# Reshaping an antibody Fv against a Halanaerobium histidine kinase

The target is a two-component system histidine kinase from Halanaerobium, possibly just one domain of it: MKNQMINKLKNNIEIVEEKLKNYDPEQSNEIKQKNLNIIASALKTIYSYIEVSMGINDREVENIKIKYRNLDHQYKKLKKKLDNAPDDTKKNYLT

The starting binder is an antibody Fv: VH: DVQLKQSGPGLVQPSQSLSITCTVSGFSLTDYGVHWVRQSPGKGLEWLGVIGAFGFTYYNAAFISRLTISKDNSKSQVFFKMNSLQANDTGIYYCGRSDRFEEIDYWGQGTSVTVSS VL: DIQMTQTTSSLSASLGDRVTISCRASQDISRFLNWYQQKPDGTVKLLIYYTSYLESGVPSRFSGSGSGTDYSLTISNLEQEDIATYFCQQDLKLPFTFGGGTKLEIK

The site is largely helical. Heavy CDR-H2 meets the target stretch from Tyr47 to Gly55, where several backbone groups hydrogen-bond to Glu51. Heavy CDR-H3 reaches from there to Arg69, Asp72 and Lys76, while the light chain touches Met54 and residues from Glu62 to His73.

Binder residues are labelled heavy or light and numbered sequentially along each chain; unlabelled residues are the target's. All structures and binding outcomes here are computed, with none measured at the bench. Each variant is built on the best design so far, the incumbent.

## Heavy G55Y and Y58L

Heavy Gly55 hydrogen-bonds to Glu51 through its backbone. Heavy Tyr58 bonds to the backbone of Glu51 and Val52 and rests against Met54 and Gly55. With both replaced, the Fv is predicted to be a far looser binder than the incumbent. No reliable pose emerges. Leucine cannot make the tyrosine's hydrogen bonds, and a ring replacing glycine may strain the loop, but this pair cannot separate the two effects.

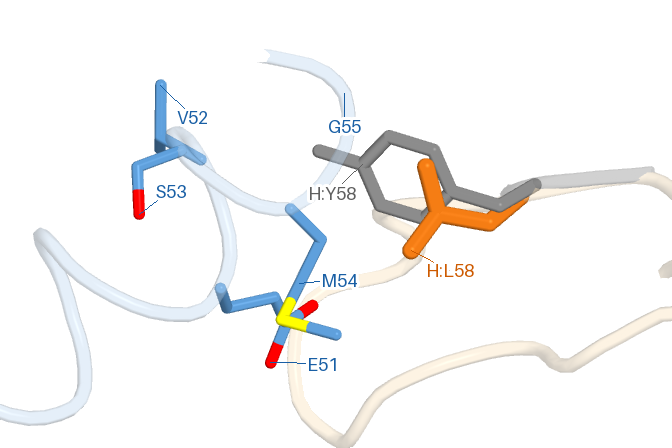
Heavy Y58L laid onto the earlier pose beside target Glu51 to Gly55, with the old side chain gray, the new one orange and the target blue. Dashes in these pictures mark polar contacts in a single prediction; the description keeps to bonds found in a majority of the models.

## Heavy F56Y and light L92F

Heavy Phe56 lies against Glu51 and Val52, its backbone bonded to Glu51, while light Leu92 only grazes Glu62 and Lys65. The variant is a better predicted binder and becomes the incumbent. Heavy Tyr56 keeps the same contacts, light Phe92 reaches Ile66, and light Phe32 and Tyr49 pick up His73. Added hydrophobic contact is a plausible reason, though neither replacement is tested alone.

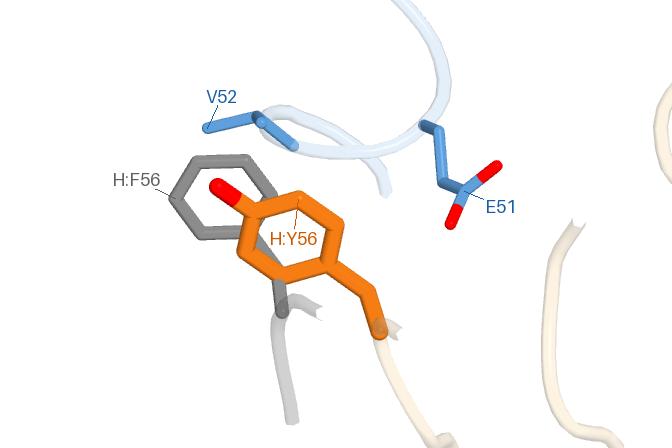
Heavy F56Y beside target Glu51 and Val52.

## Heavy F54I and Y58D

Heavy Phe54 covers Tyr47, Ser48 and Glu51, and heavy Tyr58 holds the target backbone next to Met54. On the prediction, I'd call this pair a heavy loser, and the incumbent stays. The complex has no dependable arrangement. Two rings are lost at once, and the aspartate may also bring negative charge too near Glu51.

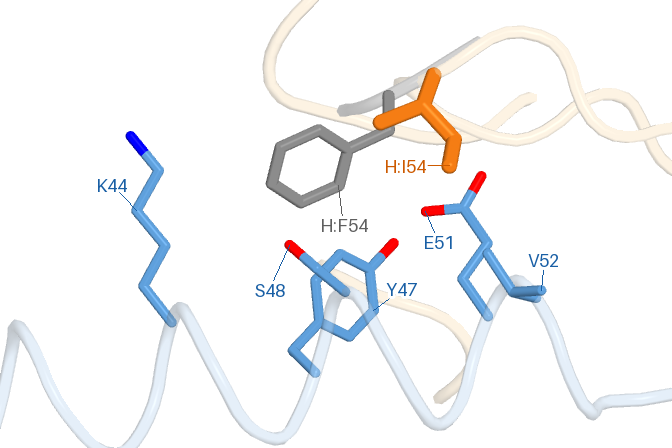
Heavy F54I with target Lys44, Tyr47, Ser48, Glu51 and Val52.

## Heavy A53I

Heavy Ala53 contributes a backbone hydrogen bond to Glu51. The isoleucine variant is predicted to bind about as strongly as the incumbent and is not kept. The bond survives and the larger side chain touches Tyr47, but heavy Arg100 loses its hydrogen bond to Tyr68. There seems to be room here, with little reward for filling it.

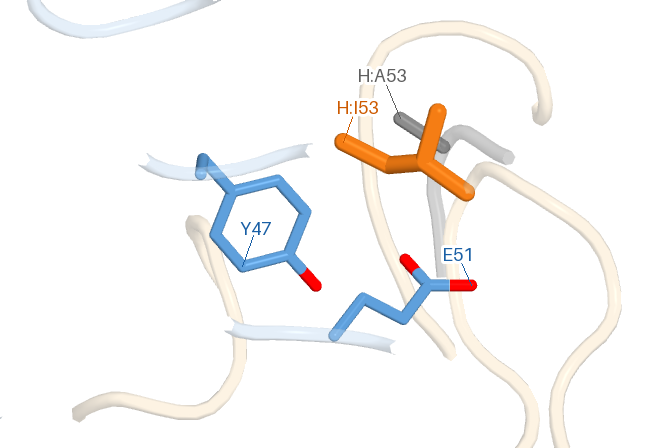
Heavy A53I near target Tyr47 and Glu51.

## Heavy R100V and E103W

Heavy Arg100 lies along Tyr47, hydrogen-bonds to Tyr68 and forms a salt bridge with Asp72. Heavy Glu103 bonds to His73 and pairs with Lys76. The variant shows a loss of predicted affinity and is dropped. In a shifted pose, the valine contacts Tyr47, Ile50 and Tyr68, while the tryptophan merely brushes Lys76. The new hydrophobic contacts apparently do not repay the lost charge pairs.

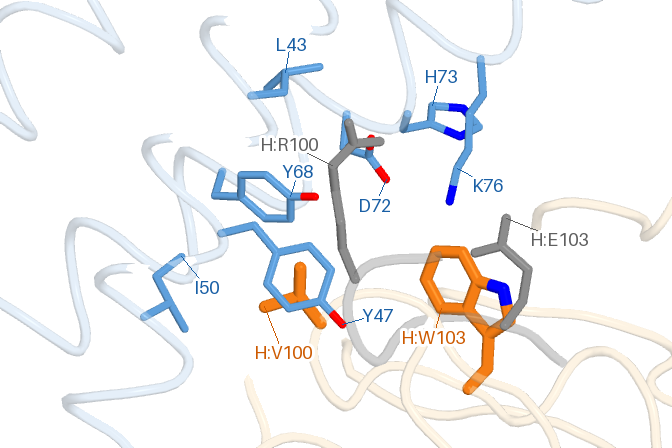
Heavy R100V and E103W among target Tyr47, Ile50, Tyr68, Asp72, His73 and Lys76.

## Light Y49W

Light Tyr49, a framework residue, touches His73 and Lys80. With tryptophan, the Fv is modelled as roughly as tight a binder as the incumbent, which stands. The pose shifts, the new ring meets Arg69 and His73, and heavy Arg100 gives up contacts with Tyr47 and Tyr68. Gains and losses seem to cancel.

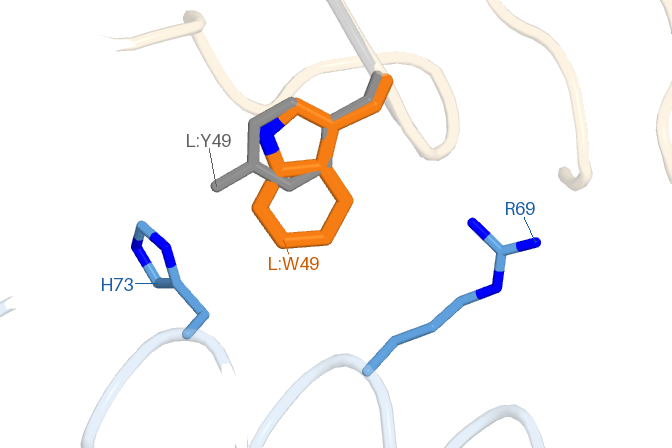
Light Y49W near target Arg69 and His73, with the old binder laid onto the new pose.

## Heavy Y58L

Here only heavy Tyr58 changes, the residue that bonds to the Glu51 and Val52 backbone and leans on Met54. The variant is a far worse predicted binder and is discarded. No credible pose is found, so this replacement alone could account for the earlier result with heavy G55Y. Leucine remains hydrophobic, which suggests that the position needs the tyrosine's reach and hydroxyl.

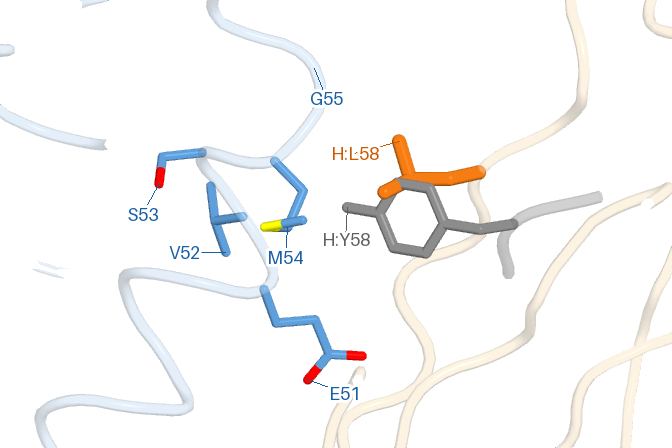
Heavy Y58L alongside target Glu51, Val52, Ser53, Met54 and Gly55.

## Light Y53I and L94P

Light Tyr53 rests against His73 and Lys77, and light Leu94 against Met54. I'd call the pair a loser for predicted binding, so neither carries forward. Proline still touches Met54, but isoleucine retains only His73, and light Phe32 slips off that histidine. Thinner coverage of this helix may be the cost, though proline could also distort CDR-L3.

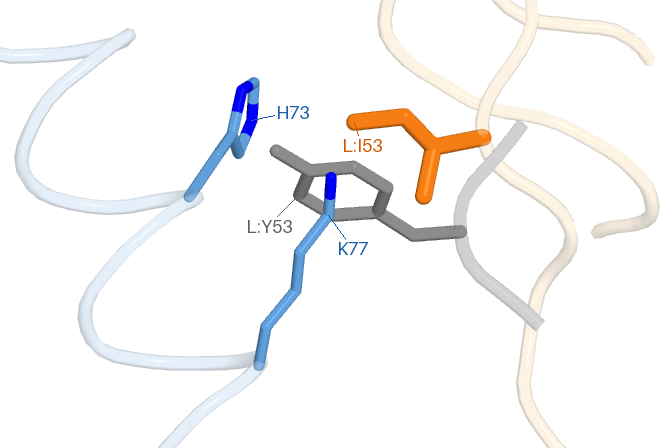
Light Y53I beside target His73 and Lys77.

## Light Y49N and Y53L

These two light-chain tyrosines share His73, with light Tyr49 extending to Lys80 and light Tyr53 to Lys77. The variant is expected to bind less strongly than the incumbent and is set aside. Asparagine makes no lasting contact, and leucine keeps only His73. As before, smaller side chains seem to cover this surface less well than rings.

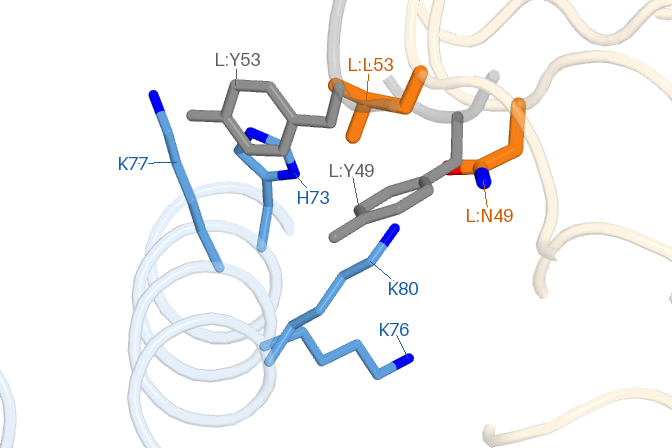
Light Y49N and Y53L with target His73, Lys76, Lys77 and Lys80.

## Heavy Y56R

Heavy Tyr56 lies over Glu51 and Val52. With arginine, the binder shows a drop in computed affinity, and tyrosine stays. The backbone bond and the contact with Glu51 persist, but Val52 is lost and no salt bridge appears. A nearby glutamate does not guarantee an ion pair, and a ring probably suits the valine better.

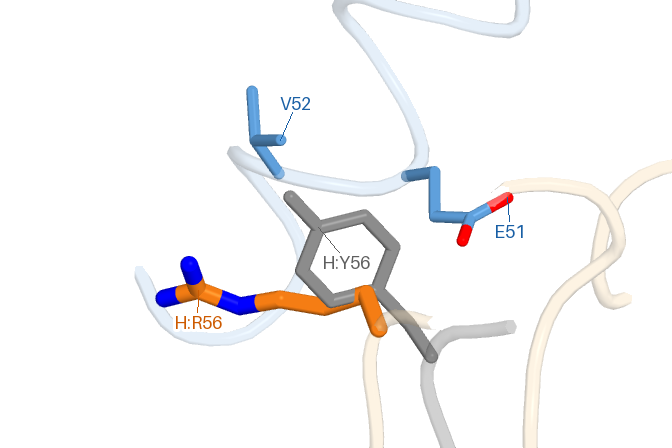
Heavy Y56R next to target Glu51 and Val52.

## Heavy Y58K and R100K

Heavy Tyr58 bonds to the Glu51 and Val52 backbone, while heavy Arg100 engages Tyr47, Tyr68 and Asp72. The double-lysine variant is predicted to be a looser binder and is not retained. The pose moves. Heavy Lys58 contacts Met54 and bonds to its backbone, so a long hydrogen-bond donor may partly substitute for tyrosine. Heavy Lys100 keeps only Tyr47, suggesting that positive charge alone cannot reproduce the arginine's network.

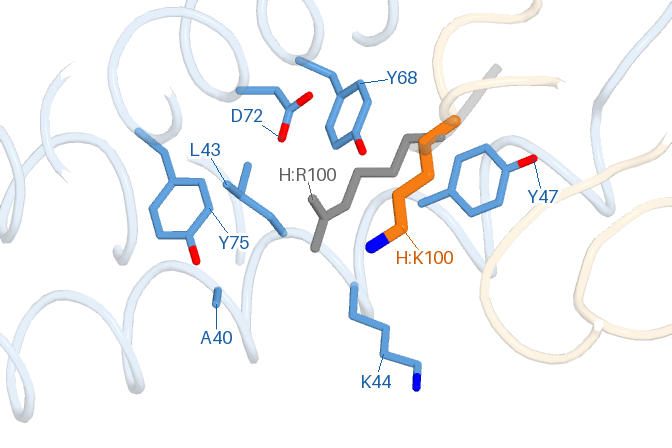
Heavy R100K with nearby target residues including Tyr47, Tyr68 and Asp72.

## Heavy F54S and E103W

Heavy Phe54 spans Tyr47, Ser48 and Glu51, and heavy Glu103 engages His73 and Lys76. This variant is modelled as a much worse binder, leaving the incumbent in place. It finds no convincing pose. Since heavy E103W allowed one earlier, I suspect the missing phenyl ring, although heavy Phe54 is never replaced alone.

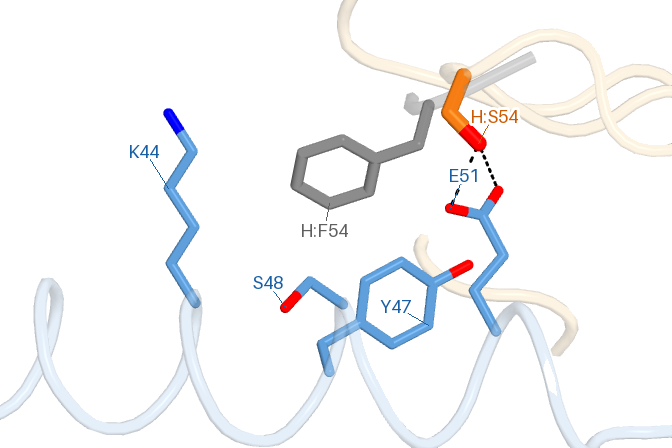
Heavy F54S facing target Lys44, Tyr47, Ser48 and Glu51.

## Heavy E102Y

Heavy Glu102 forms salt bridges with Arg69 and Lys76 and touches His73, but also sits near the like-charged Asp72. I'd call this replacement a predicted winner, and it becomes the incumbent. The tyrosine settles against Ile50, Met54, Tyr68 and Arg69, and heavy Asp99 pairs with Lys76. Burying a ring between the two target segments, and relieving the repulsion, probably outweighs the surrendered salt bridges.

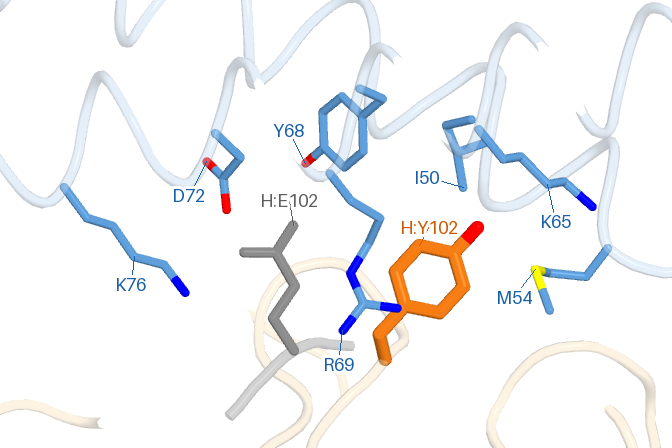
Heavy E102Y amid target Ile50, Met54, Lys65, Tyr68, Arg69, Asp72 and Lys76.

## Heavy S98Y and D99E

Heavy Ser98 has no consistent target contact, while heavy Asp99 pairs with Lys76 but lies close to Asp72. The variant is predicted to bind more strongly and takes over as incumbent. Heavy Tyr98 and heavy Val50 now both meet Met54, and heavy Glu99 only skims Tyr47. Better enclosure of the methionine or less repulsion from Asp72 could explain it; the pair leaves the credit undivided.

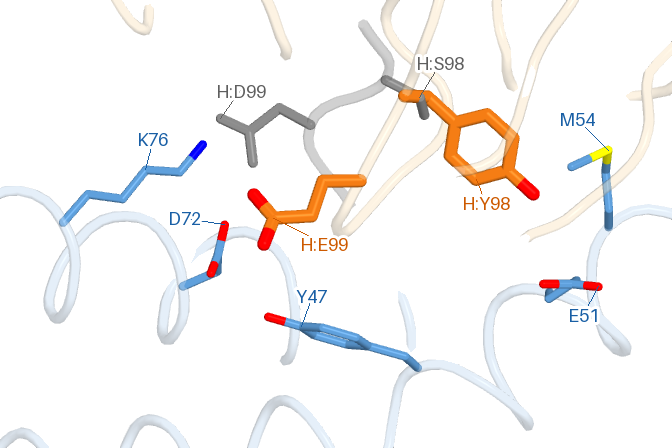
Heavy S98Y and D99E with target Tyr47, Glu51, Met54, Asp72 and Lys76.

## Heavy G52E and light Y53K

Heavy Gly52 is just within reach of Glu51, and light Tyr53 hydrogen-bonds to Asn70 and touches His73. The variant shows a large loss of predicted affinity and is rejected. No trustworthy pose remains. Glutamate could crowd and repel Glu51, while lysine removes a ring and adds positive charge near Arg69. Either may be responsible.

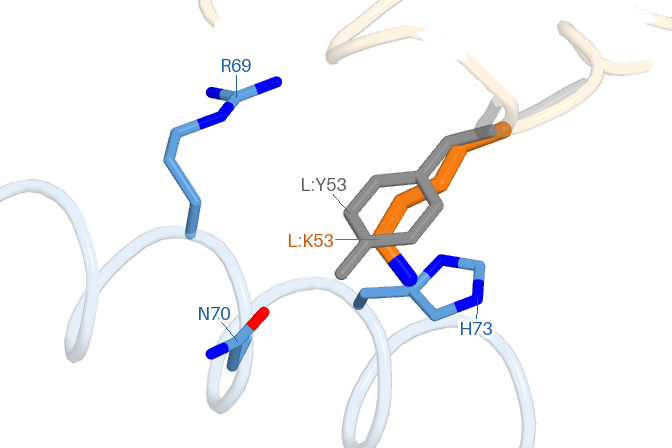
Light Y53K laid onto the earlier pose near target Arg69, Asn70 and His73.

## Light K93H and L94K

Light Lys93 touches Asn57, and light Leu94 touches Met54. The resulting Fv is predicted to be a far looser binder, so the incumbent holds. Both contacts persist, and the histidine even bonds to Glu62, so local contacts hardly explain so large a loss. Heavy Tyr98 does leave Met54, and heavy-chain backbone bonds to Glu51 and Tyr68 are lost, perhaps because a charge beside the methionine unsettles the interface.

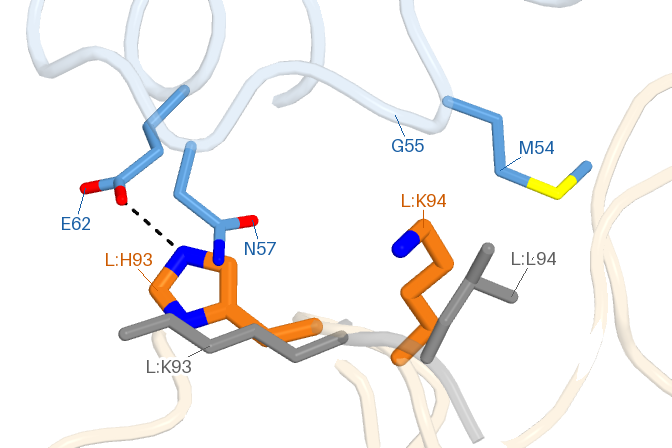
Light K93H and L94K beside target Met54, Gly55, Asn57 and Glu62.

## The final design and what the target wants

The best design carries heavy F56Y, S98Y, D99E and E102Y with light L92F: VH: DVQLKQSGPGLVQPSQSLSITCTVSGFSLTDYGVHWVRQSPGKGLEWLGVIGAFGYTYYNAAFISRLTISKDNSKSQVFFKMNSLQANDTGIYYCGRYERFYEIDYWGQGTSVTVSS VL: DIQMTQTTSSLSASLGDRVTISCRASQDISRFLNWYQQKPDGTVKLLIYYTSYLESGVPSRFSGSGSGTDYSLTISNLEQEDIATYFCQQDFKLPFTFGGGTKLEIK

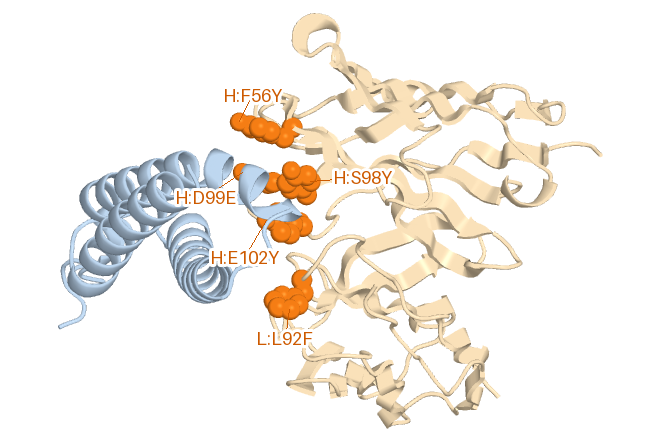
The whole final complex, with the target pale blue, the binder pale orange and side chains that differ from the start as orange spheres.

Its modelled interface is confident, and it is predicted to bind far better than the start.

The predictions favor a CDR-H2 whose backbone, from heavy 53 to 56, hydrogen-bonds to Glu51. They favor rings at heavy 54 and 56 and, most clearly, tyrosine at heavy 58 to reach the target backbone. Met54 is best surrounded by hydrophobic and aromatic side chains, here heavy Val50, Tyr58, Tyr98 and Tyr102 with light Leu94 and Phe96. In the final pose, heavy Tyr102 also hydrogen-bonds to Ser53 and Lys65, and heavy Phe101 lies against Ile50, Lys65, Tyr68 and Arg69.

Charge is favored where it has a partner, as with heavy Arg100 at Asp72 and heavy Glu103 at Arg69. Along the helix from Glu62 to Lys76, the preferred light-chain residues are aromatic, at positions 32, 49, 50, 53 and 92.

The predictions argue against shrinking these contact rings or exchanging heavy Arg100. With less certainty, because the replacements came in pairs, they also discourage enlarging heavy Gly52, placing acids near Glu51 and putting lysine beside Met54.